# Side-chain choices in a minibinder for a DUF952 domain-containing protein

The site on this DUF952 domain-containing protein mixes aromatic and aliphatic side chains with arginines, glutamates and exposed loop backbone. A binder has to cover the oily parts without stranding the polar groups beside them, since a polar group that loses its water needs another partner. Here a 93-residue helical minibinder faces that problem.

The target sequence: MSESRRVPERAGGAPAERIYHLTTPGEWAAATAEGAYRFSTRDRTLEEVGFVHCGHREQVLEVAERLYADSAELVLLVIDPGRLGSRVREENLEGGTELYPHVYGPLDLAAVTEAIPIRRESSGPFRLPADL

The starting binder: SMRKKLEFLLEILLDAINFLIELAEDAIEDAEERGDKEKVKEFKEALEIAKILKKVAKFVKKNKDKMSNKEFKKRLDILFSTNKLIRKWLESN

The two are predicted to dock like this:
Amino acid sequence: MSESRRVPERAGGAPAERIYHLTTPGEWAAATAEGAYRFSTRDRTLEEVGFVHCGHREQVLEVAERLYADSAELVLLVIDPGRLGSRVREENLEGGTELYPHVYGPLDLAAVTEAIPIRRESSGPFRLPADL
Amino acid sequence: SMRKKLEFLLEILLDAINFLIELAEDAIEDAEERGDKEKVKEFKEALEIAKILKKVAKFVKKNKDKMSNKEFKKRLDILFSTNKLIRKWLESN
Repeated sequence: MSESRRVPERAGGAPAERIYHLTTPGEWAAATAEGAYRFSTRDRTLEEVGFVHCGHREQVLEVAERLYADSAELVLLVIDPGRLGSRVREENLEGGTELYPHVYGPLDLAAVTEAIPIRRESSGPFRLPADL
Repeated sequence: SMRKKLEFLLEILLDAINFLIELAEDAIEDAEERGDKEKVKEFKEALEIAKILKKVAKFVKKNKDKMSNKEFKKRLDILFSTNKLIRKWLESN
């Protein structure tokens, strides 16, 4: 019997699918020390941009290639949008062909359910954890 | 590559400027509702500067292939800094 795996329906308000953010070990360490994550994209702060630039699961490796090709180690933040105190909008009004979730405020650390070190294998590409 | 990074940052910048324009429009509406004519005038000036910022960013997008990585990065740095300054201006009373 072939059974399609369905996502269980949730009681109460339906939590949004997880969203993801690539950051550096240094930025993540600073955020945990401060108690809030106030960066946005590589080398740009929330204050400079106005939102935290996040992604869907299938966008993570492409963003890593585009932004972090010269980096050896990153931290992948797994975010429950239902725990965020700020709006999330899917946007790319003037840019490329894909929509990205933008968080319009700091990432509440309680919304970051995992912070996963991601290393580049010997001169190869970044890889996501197998159980992600 | 540095070029792929700068191009992606330019995409993000354009979205940041569109957000800035939205903030300016909201600030104007709020000032109009409370009858603050001085702030309406001030925030309309901020909106016009934000629209110019967008035109400059679009110029960079159109001409990026004629720029070195150093020049491209320099222009992006200036545009992000300007975006931050206008956003702070809109948030001040």

All structures and effects on binding are computed, not measured, and may be mistaken. Every change is made in the binder, and each variant is compared with the parent, meaning the best design up to that point.

## 1. E11K

What happens when E11K reverses a charge on the binder's first helix?

The change is predicted to be neutral. Glu11 forms a salt bridge with target Arg66, whereas Lys11 puts a like charge beside it. Binder Lys54 and Lys61 also lose polar contacts with target Glu94. These interactions seem dispensable, perhaps because water screens them. The parent stays.

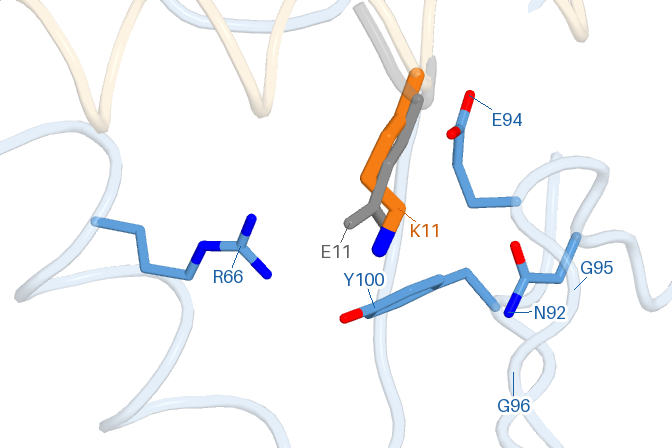
E11K near target Arg66, with the old side chain in gray, the new one in orange and target residues in blue. Each close-up shows one of several predicted models, with close polar atoms joined by dashes; a bond that most other predictions lack is treated as absent in the text.

## 2. D15V

How does the binder respond to D15V, which replaces an acid on helix 1 with a branched hydrocarbon?

This variant is predicted to be deleterious and is dropped. Asp15 lies against target Phe51, Asn92 and His102 and hydrogen-bonds to the Leu93 backbone. Val15 contacts target Phe51 and Leu93, but its side chain cannot hydrogen-bond. Binder Phe8 also loses target Val63 and Tyr100, suggesting that the aspartate helps seat the helix.

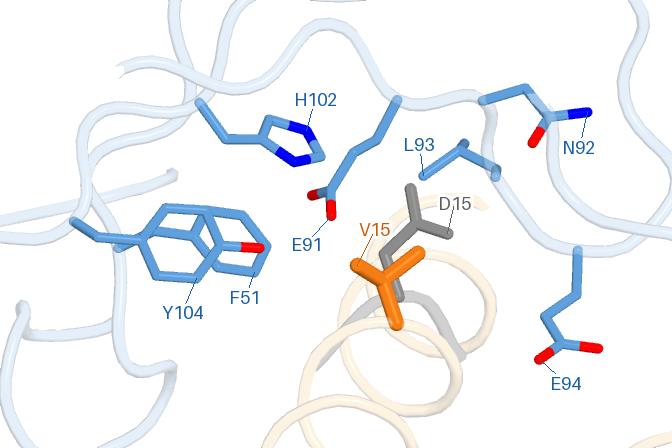
D15V among target Phe51, Asn92, Leu93 and His102.

## 3. F8K and R87Y

What follows from combining F8K on helix 1 with R87Y on helix 3?

The pair is predicted to be strongly deleterious, and no reliable complex emerges. In the parent, which is kept, Phe8 nestles among target His53, Val63, Arg66, Leu67 and Tyr100, while Arg87 hydrogen-bonds to the target's Glu47 backbone. Burying lysine in that largely nonpolar pocket is plausibly costly, but the two changes cannot be separated.

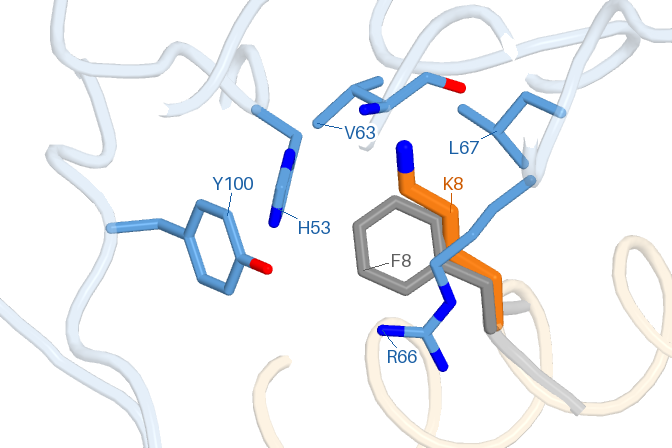
F8K near target His53, Val63, Arg66, Leu67 and Tyr100, with the variant overlaid on the parent's pose.

## 4. N83M

What does N83M do by exchanging a short amide on helix 3 for a longer, nonpolar chain?

Its effect is predicted to be strongly deleterious. Asn83 hydrogen-bonds to the backbone of target Glu48, while Met83 only grazes Glu48 and Val49. The binder probably gives up a well-placed polar contact for very little packing, so Asn83 remains.

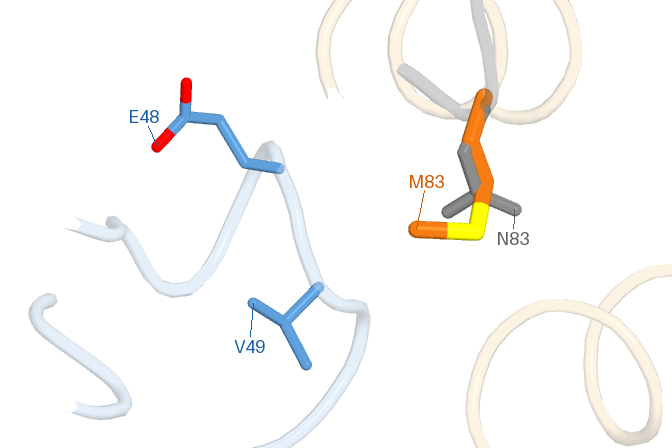
N83M beside target Glu48 and Val49.

## 5. L9Q and F19N

How does helix 1 fare when L9Q and F19N turn two hydrophobic residues into amides?

Together they are predicted to be beneficial. Leu9 rests on target Thr41 and Leu67; Gln9 instead hydrogen-bonds to the Arg42 backbone. Asn19 keeps the contact that Phe19 makes with target Tyr104 but gives up Gly50. Binder Asp15 and Asn18 also gain hydrogen bonds to the backbone of target Glu94 and Leu93, respectively, although binder Lys61 and Arg87 lose theirs.

Polar groups may suit these loop-facing positions, though neither change can take the credit alone. This variant becomes the parent.

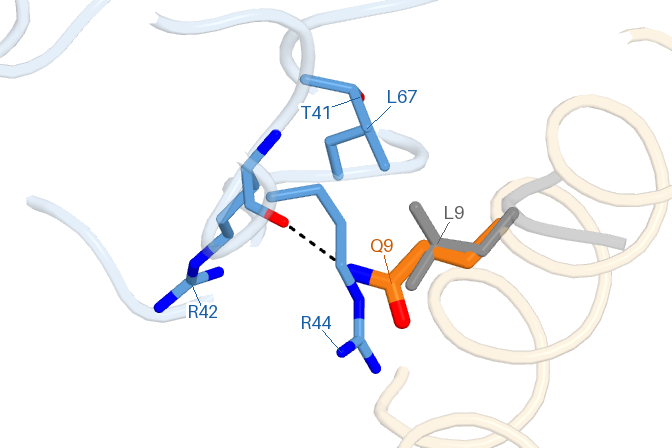
L9Q near target Thr41, Arg42, Arg44 and Leu67.

## 6. A16S and N83Q

What comes of adding a hydroxyl on helix 1 with A16S while lengthening an amide on helix 3 with N83Q?

The combination is predicted to be deleterious and is set aside. Ser16 keeps alanine's contact with target Val49 and adds a hydrogen bond to its backbone. Gln83, like Asn83, bonds to the target's Glu48 backbone. Binder Arg87 gains a backbone bond to target Val49, so the contacts do not explain the decline.

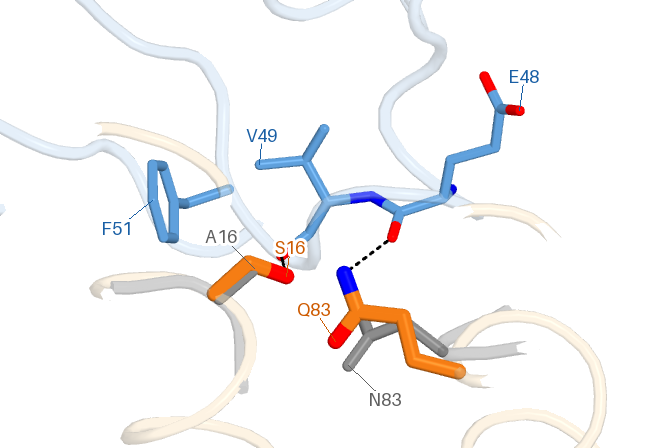
A16S and N83Q near target Glu48, Val49 and Phe51.

## 7. A16S

What does A16S do on its own?

Alone, it is predicted to be beneficial. Where Ala16 simply touches target Val49, Ser16 also hydrogen-bonds to its backbone and reaches Phe51. The hydroxyl seems small enough to satisfy the loop without crowding it.

The comparison points to N83Q as the liability in the previous variant, perhaps because glutamine is too long to make its bond comfortably. A16S joins the parent.

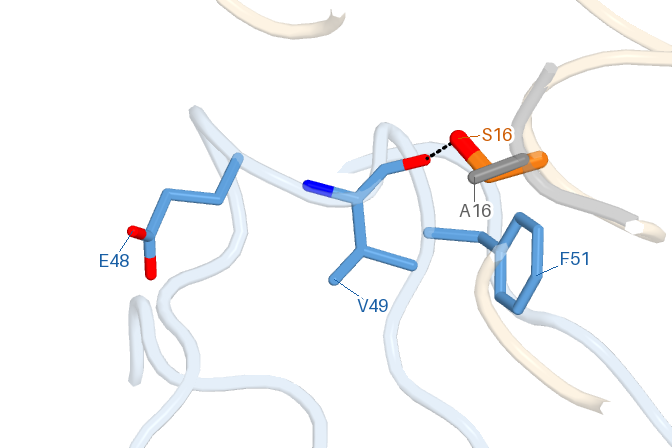
A16S beside target Glu48, Val49 and Phe51.

## 8. E11K and N18L

What is the result of pairing E11K with N18L, which swaps an amide on helix 1 for a similarly sized hydrocarbon?

The outcome is predicted to be neutral. Lys11 trades glutamate's salt bridge with target Arg66 for a hydrogen bond to Asn92. Leu18 loses asparagine's hydrogen bonds to target Glu94 and the Leu93 backbone but lies against both residues. Packing may compensate for the lost bonds, or the two changes may offset each other. Neither is carried forward.

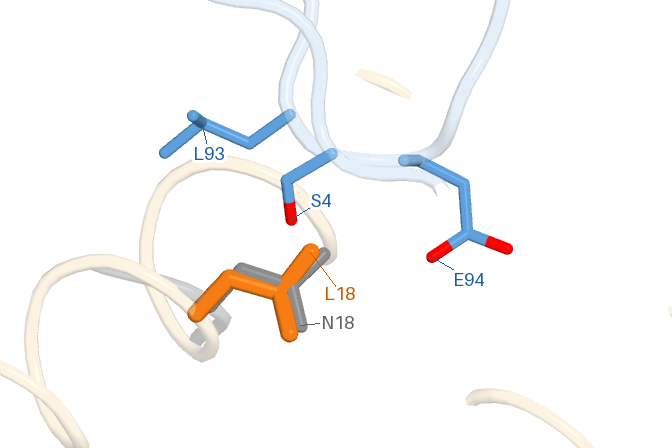
N18L next to target Leu93 and Glu94.

## 9. I12Y and N18I

How do I12Y and N18I, both on helix 1, affect the design?

A strongly deleterious effect is predicted, and the parent stands. Ile12 sits against target Thr41, Phe51 and His53. Tyr12 keeps these neighbours, adds Val49 and hydrogen-bonds to Thr41. Ile18 loses asparagine's hydrogen bonds and contacts target Leu93 and Glu94, much as leucine does.

The contacts alone do not account for so large a drop. Tyrosine may crowd its site, or the branching of isoleucine may suit position 18 poorly.

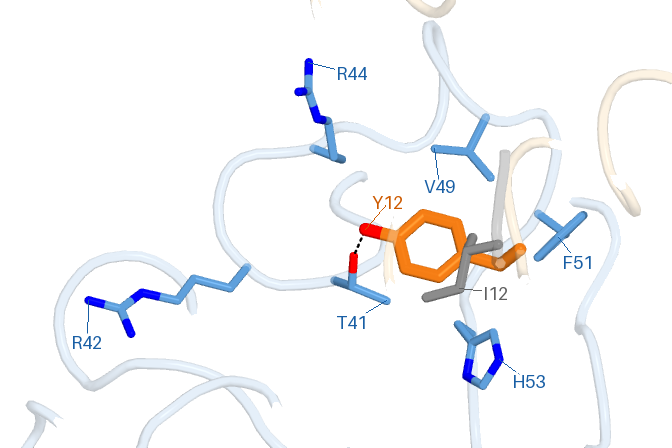
I12Y among target Thr41, Val49, Phe51 and His53.

## 10. L14E and F80R

What happens when L14E and F80R put charges on helices 1 and 3?

These changes are predicted to be strongly deleterious, leaving the binding mode unresolved. In the parent, Leu14 leans on target Glu94, and Phe80 covers target Arg44, Glu48 and Val49. Glu14 would meet another acid and Arg80 another arginine, so repulsion at either place could be responsible. Both changes are discarded.

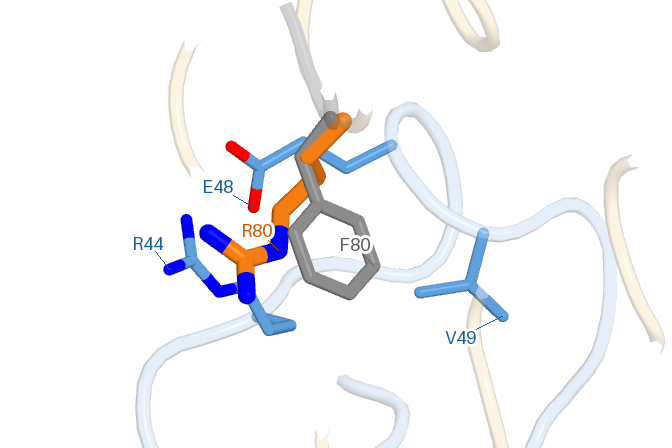
F80R near target Arg44, Glu48 and Val49, with the variant placed on the parent's pose.

## 11. S16D and E22V

What if S16D adds an acid to helix 1 while E22V removes one?

The variant is predicted to be strongly deleterious and has no dependable docked structure. The parent's Ser16 bonds to the backbone of target Val49 beside Phe51, where a larger, charged group that cannot normally donate a hydrogen bond may fit badly. Valine also cannot make Glu22's salt bridges with target Arg6 and Arg89. Either change could matter, and neither is kept.

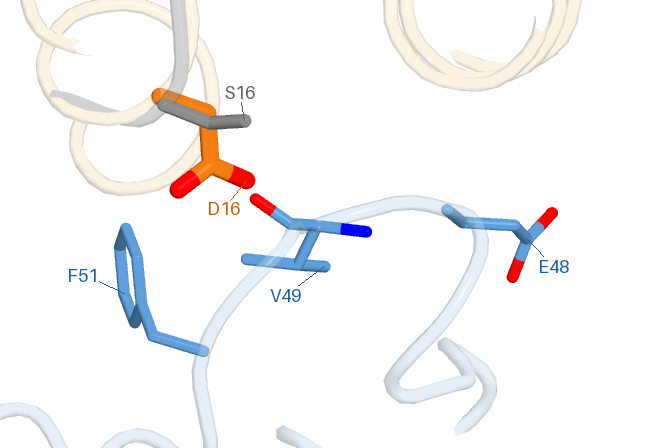
S16D near target Glu48, Val49 and Phe51, with the variant superimposed on the parent's pose.

## 12. I12H and K58Y

How does the binder fare with new rings from I12H on helix 1 and K58Y on helix 2?

This pair is predicted to be strongly deleterious, and its placement on the target is uncertain. Histidine would bring polar nitrogens into Ile12's niche among target Thr41, Phe51 and His53. Tyrosine cannot reproduce Lys58's salt bridge to target Glu94. That bridge also disappears in the neutral variant 8, which casts more suspicion on I12H without isolating it. The parent is unchanged.

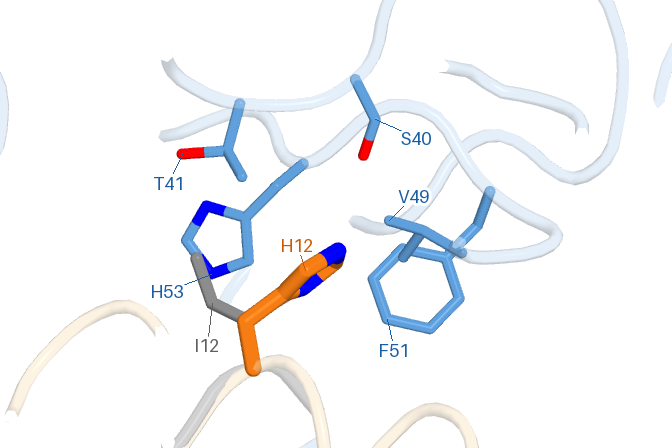
I12H near target Thr41, Phe51 and His53, with the variant overlaid on the parent's pose.

## 13. N19D

What does N19D do by turning an amide on helix 1 into an acid of nearly the same shape?

The change is predicted to be strongly deleterious, with no trustworthy arrangement of the two proteins. Asn19 lies against target Tyr104, as phenylalanine does in the starting design. Since both uncharged residues support a modelled complex, the charge is the likely problem, perhaps through the cost of shedding water or the nearness of target Glu91. Asn19 stays.

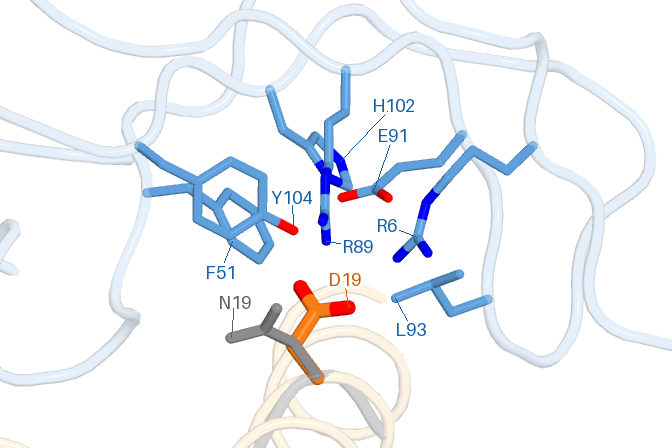
N19D near target Arg89, Glu91 and Tyr104, with the variant set onto the parent's pose.

## 14. L14Y

What is the effect of L14Y, which puts a larger, aromatic side chain on helix 1?

L14Y is predicted to be deleterious and is not retained. Tyr14 contacts target Glu94 just as Leu14 does, but binder Asn18 loses its hydrogen bonds to target Leu93 and Glu94, and binder Asp15 loses touch with target Asn92. The ring may nudge this loop away from its other partners.

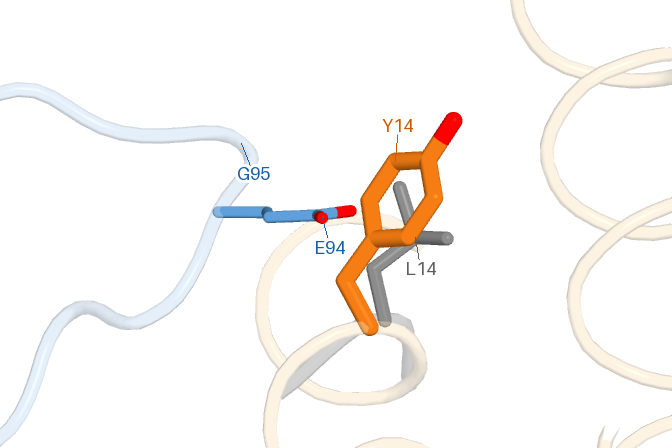
L14Y beside target Glu94 and Gly95.

## 15. F8Y and I12R

What results when F8Y and I12R alter neighbouring turns of helix 1?

Jointly they are predicted to be strongly deleterious, and the model finds no convincing way to dock the variant. The parent's Phe8 and Ile12 flank target His53 and cover nonpolar residues including Val63 and Phe51. An added hydroxyl and a long cation could each be hard to bury there. Their separate effects are unknown, and the parent is kept.

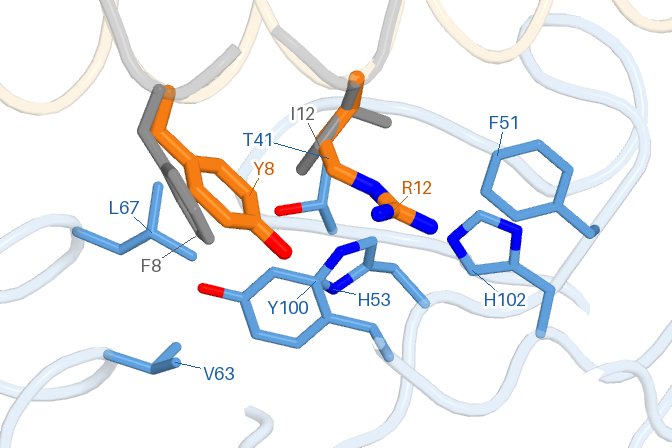
F8Y and I12R near target Phe51, His53, Val63 and Tyr100, with the variant overlaid on the parent's pose.

## 16. F8V

What happens when F8V makes position 8 smaller but keeps it nonpolar?

This single change is predicted to be strongly deleterious. Val8 still touches target Arg66 and Leu67 but cannot reach His53, Val63 or Tyr100 as Phe8 does. Binder Lys5 also loses its main-chain hydrogen bond with target Arg66. Hydrophobicity alone appears insufficient without the ring's size and shape, so Phe8 remains.

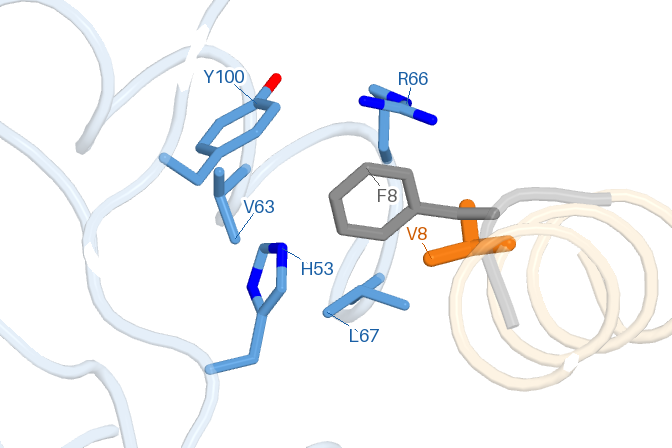
F8V among target His53, Val63, Arg66, Leu67 and Tyr100.

## 17. D15T and F80L

How does the design respond to D15T on helix 1 together with F80L on helix 3?

The two are predicted to be deleterious in combination and are left behind. Thr15 bonds to the backbone of target Asn92, but loses aspartate's bonds to the Leu93 and Glu94 backbone and its contact with His102. Leu80 keeps target Arg44 and Glu48 but, unlike Phe80, misses Val49. As with D15V, binder Phe8 loses target Tyr100, hinting at a similar shift, although F80L may contribute.

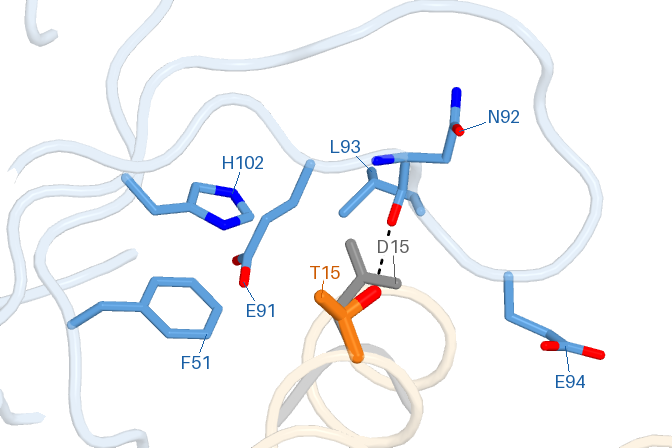
D15T near target Phe51, Asn92, Leu93, Glu94 and His102.

## 18. K5R and L23V

What do the conservative changes K5R and L23V do at opposite ends of helix 1?

The pair is predicted to be beneficial and gives the new parent. Arg5 repeats Lys5's interactions: contact with target Leu67 and the like-charged Arg42, a salt bridge to Asp43 and a main-chain hydrogen bond with Arg66. Neither Leu23 nor Val23 touches the target consistently. The contacts therefore leave the gain unexplained, and either change could be its source.

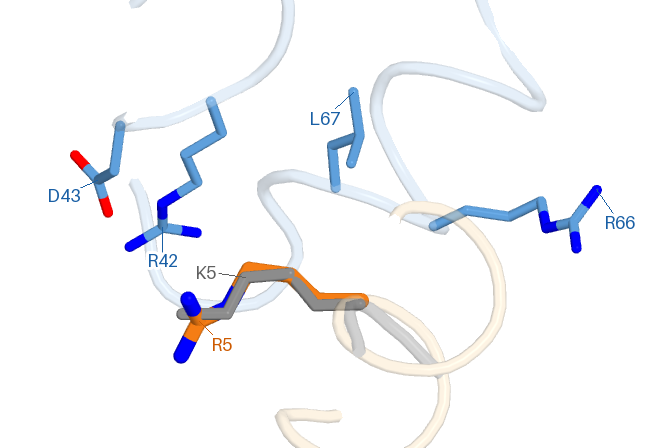
K5R near target Arg42, Asp43, Arg66 and Leu67.

## 19. S1E and Q9T

What follows when S1E adds an acid at the binder's N-terminus and Q9T shortens a polar side chain on helix 1?

The variant is predicted to be neutral, so the parent stays. Glu1, like Ser1, only brushes target Arg66 and Ala69. Thr9 loses glutamine's hydrogen bond to the target's Arg42 backbone and makes just glancing contact with Arg44 and Leu67. That bond appears optional, unless S1E masks its loss.

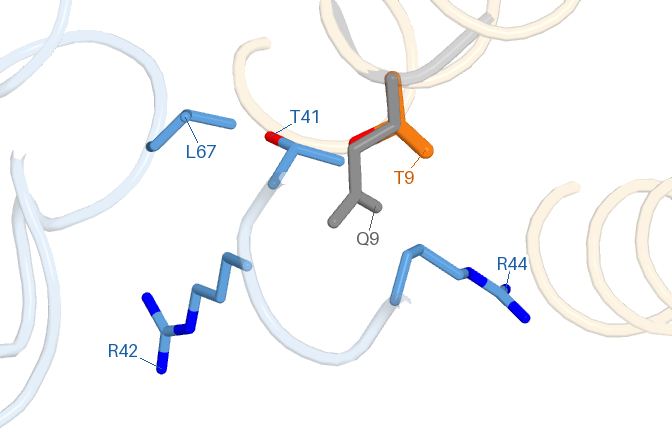
Q9T near target Thr41, Arg42, Arg44 and Leu67.

## The resulting design

Variant 18 is the best overall, carrying K5R, L9Q, A16S, F19N and L23V. It is predicted to be a large improvement on the starting design, and its interface is modelled with confidence.

Its sequence: SMRKRLEFQLEILLDSINNLIEVAEDAIEDAEERGDKEKVKEFKEALEIAKILKKVAKFVKKNKDKMSNKEFKKRLDILFSTNKLIRKWLESN

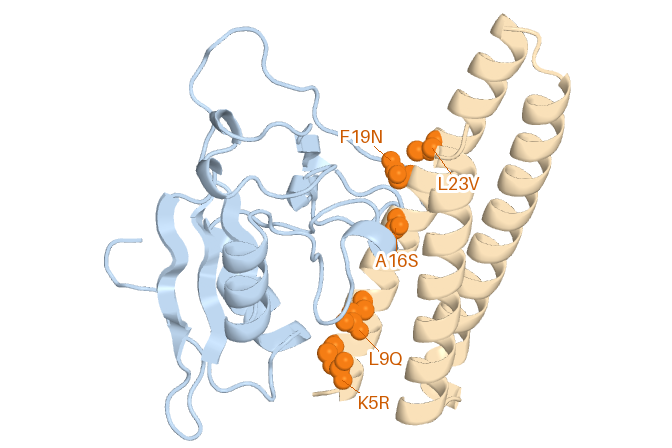
The final complex, with the target in pale blue, the binder in pale orange and side chains that differ from the start as orange spheres.

## What this target wants from a binder

The predictions favor a nonpolar anchor on helix 1 surrounded by compact polar groups. Binder Phe8 fills the pocket formed by target His53, Val63, Arg66, Leu67 and Tyr100, with Ile12 alongside on Thr41 and Phe51. The evidence for phenylalanine is direct, while that for isoleucine comes only from paired changes.

Along the target's loops, the favored binder residues are short and hydrogen-bond to backbone: Asp15 to Leu93 and Glu94, Ser16 to Val49, and Asn83 to Glu48. Uncharged polar residues suit binder positions 9 and 19, and leucine is preferred to tyrosine at 14. Binder Phe80 and Glu22 are worth retaining, and Arg5 with Val23 is favored as a pair, though none of these is tested alone. Binder position 11 tolerates either charge, and positions 1 and 18 appear to allow some variation.

The predictions argue against shrinking Phe8, removing the carboxylate at 15, lengthening the side chain at 83 or placing an acid at 19. Less directly, they also disfavor charges at 8, 12, 14, 16 and 80 and rings at 12, even when a larger side chain makes additional contacts.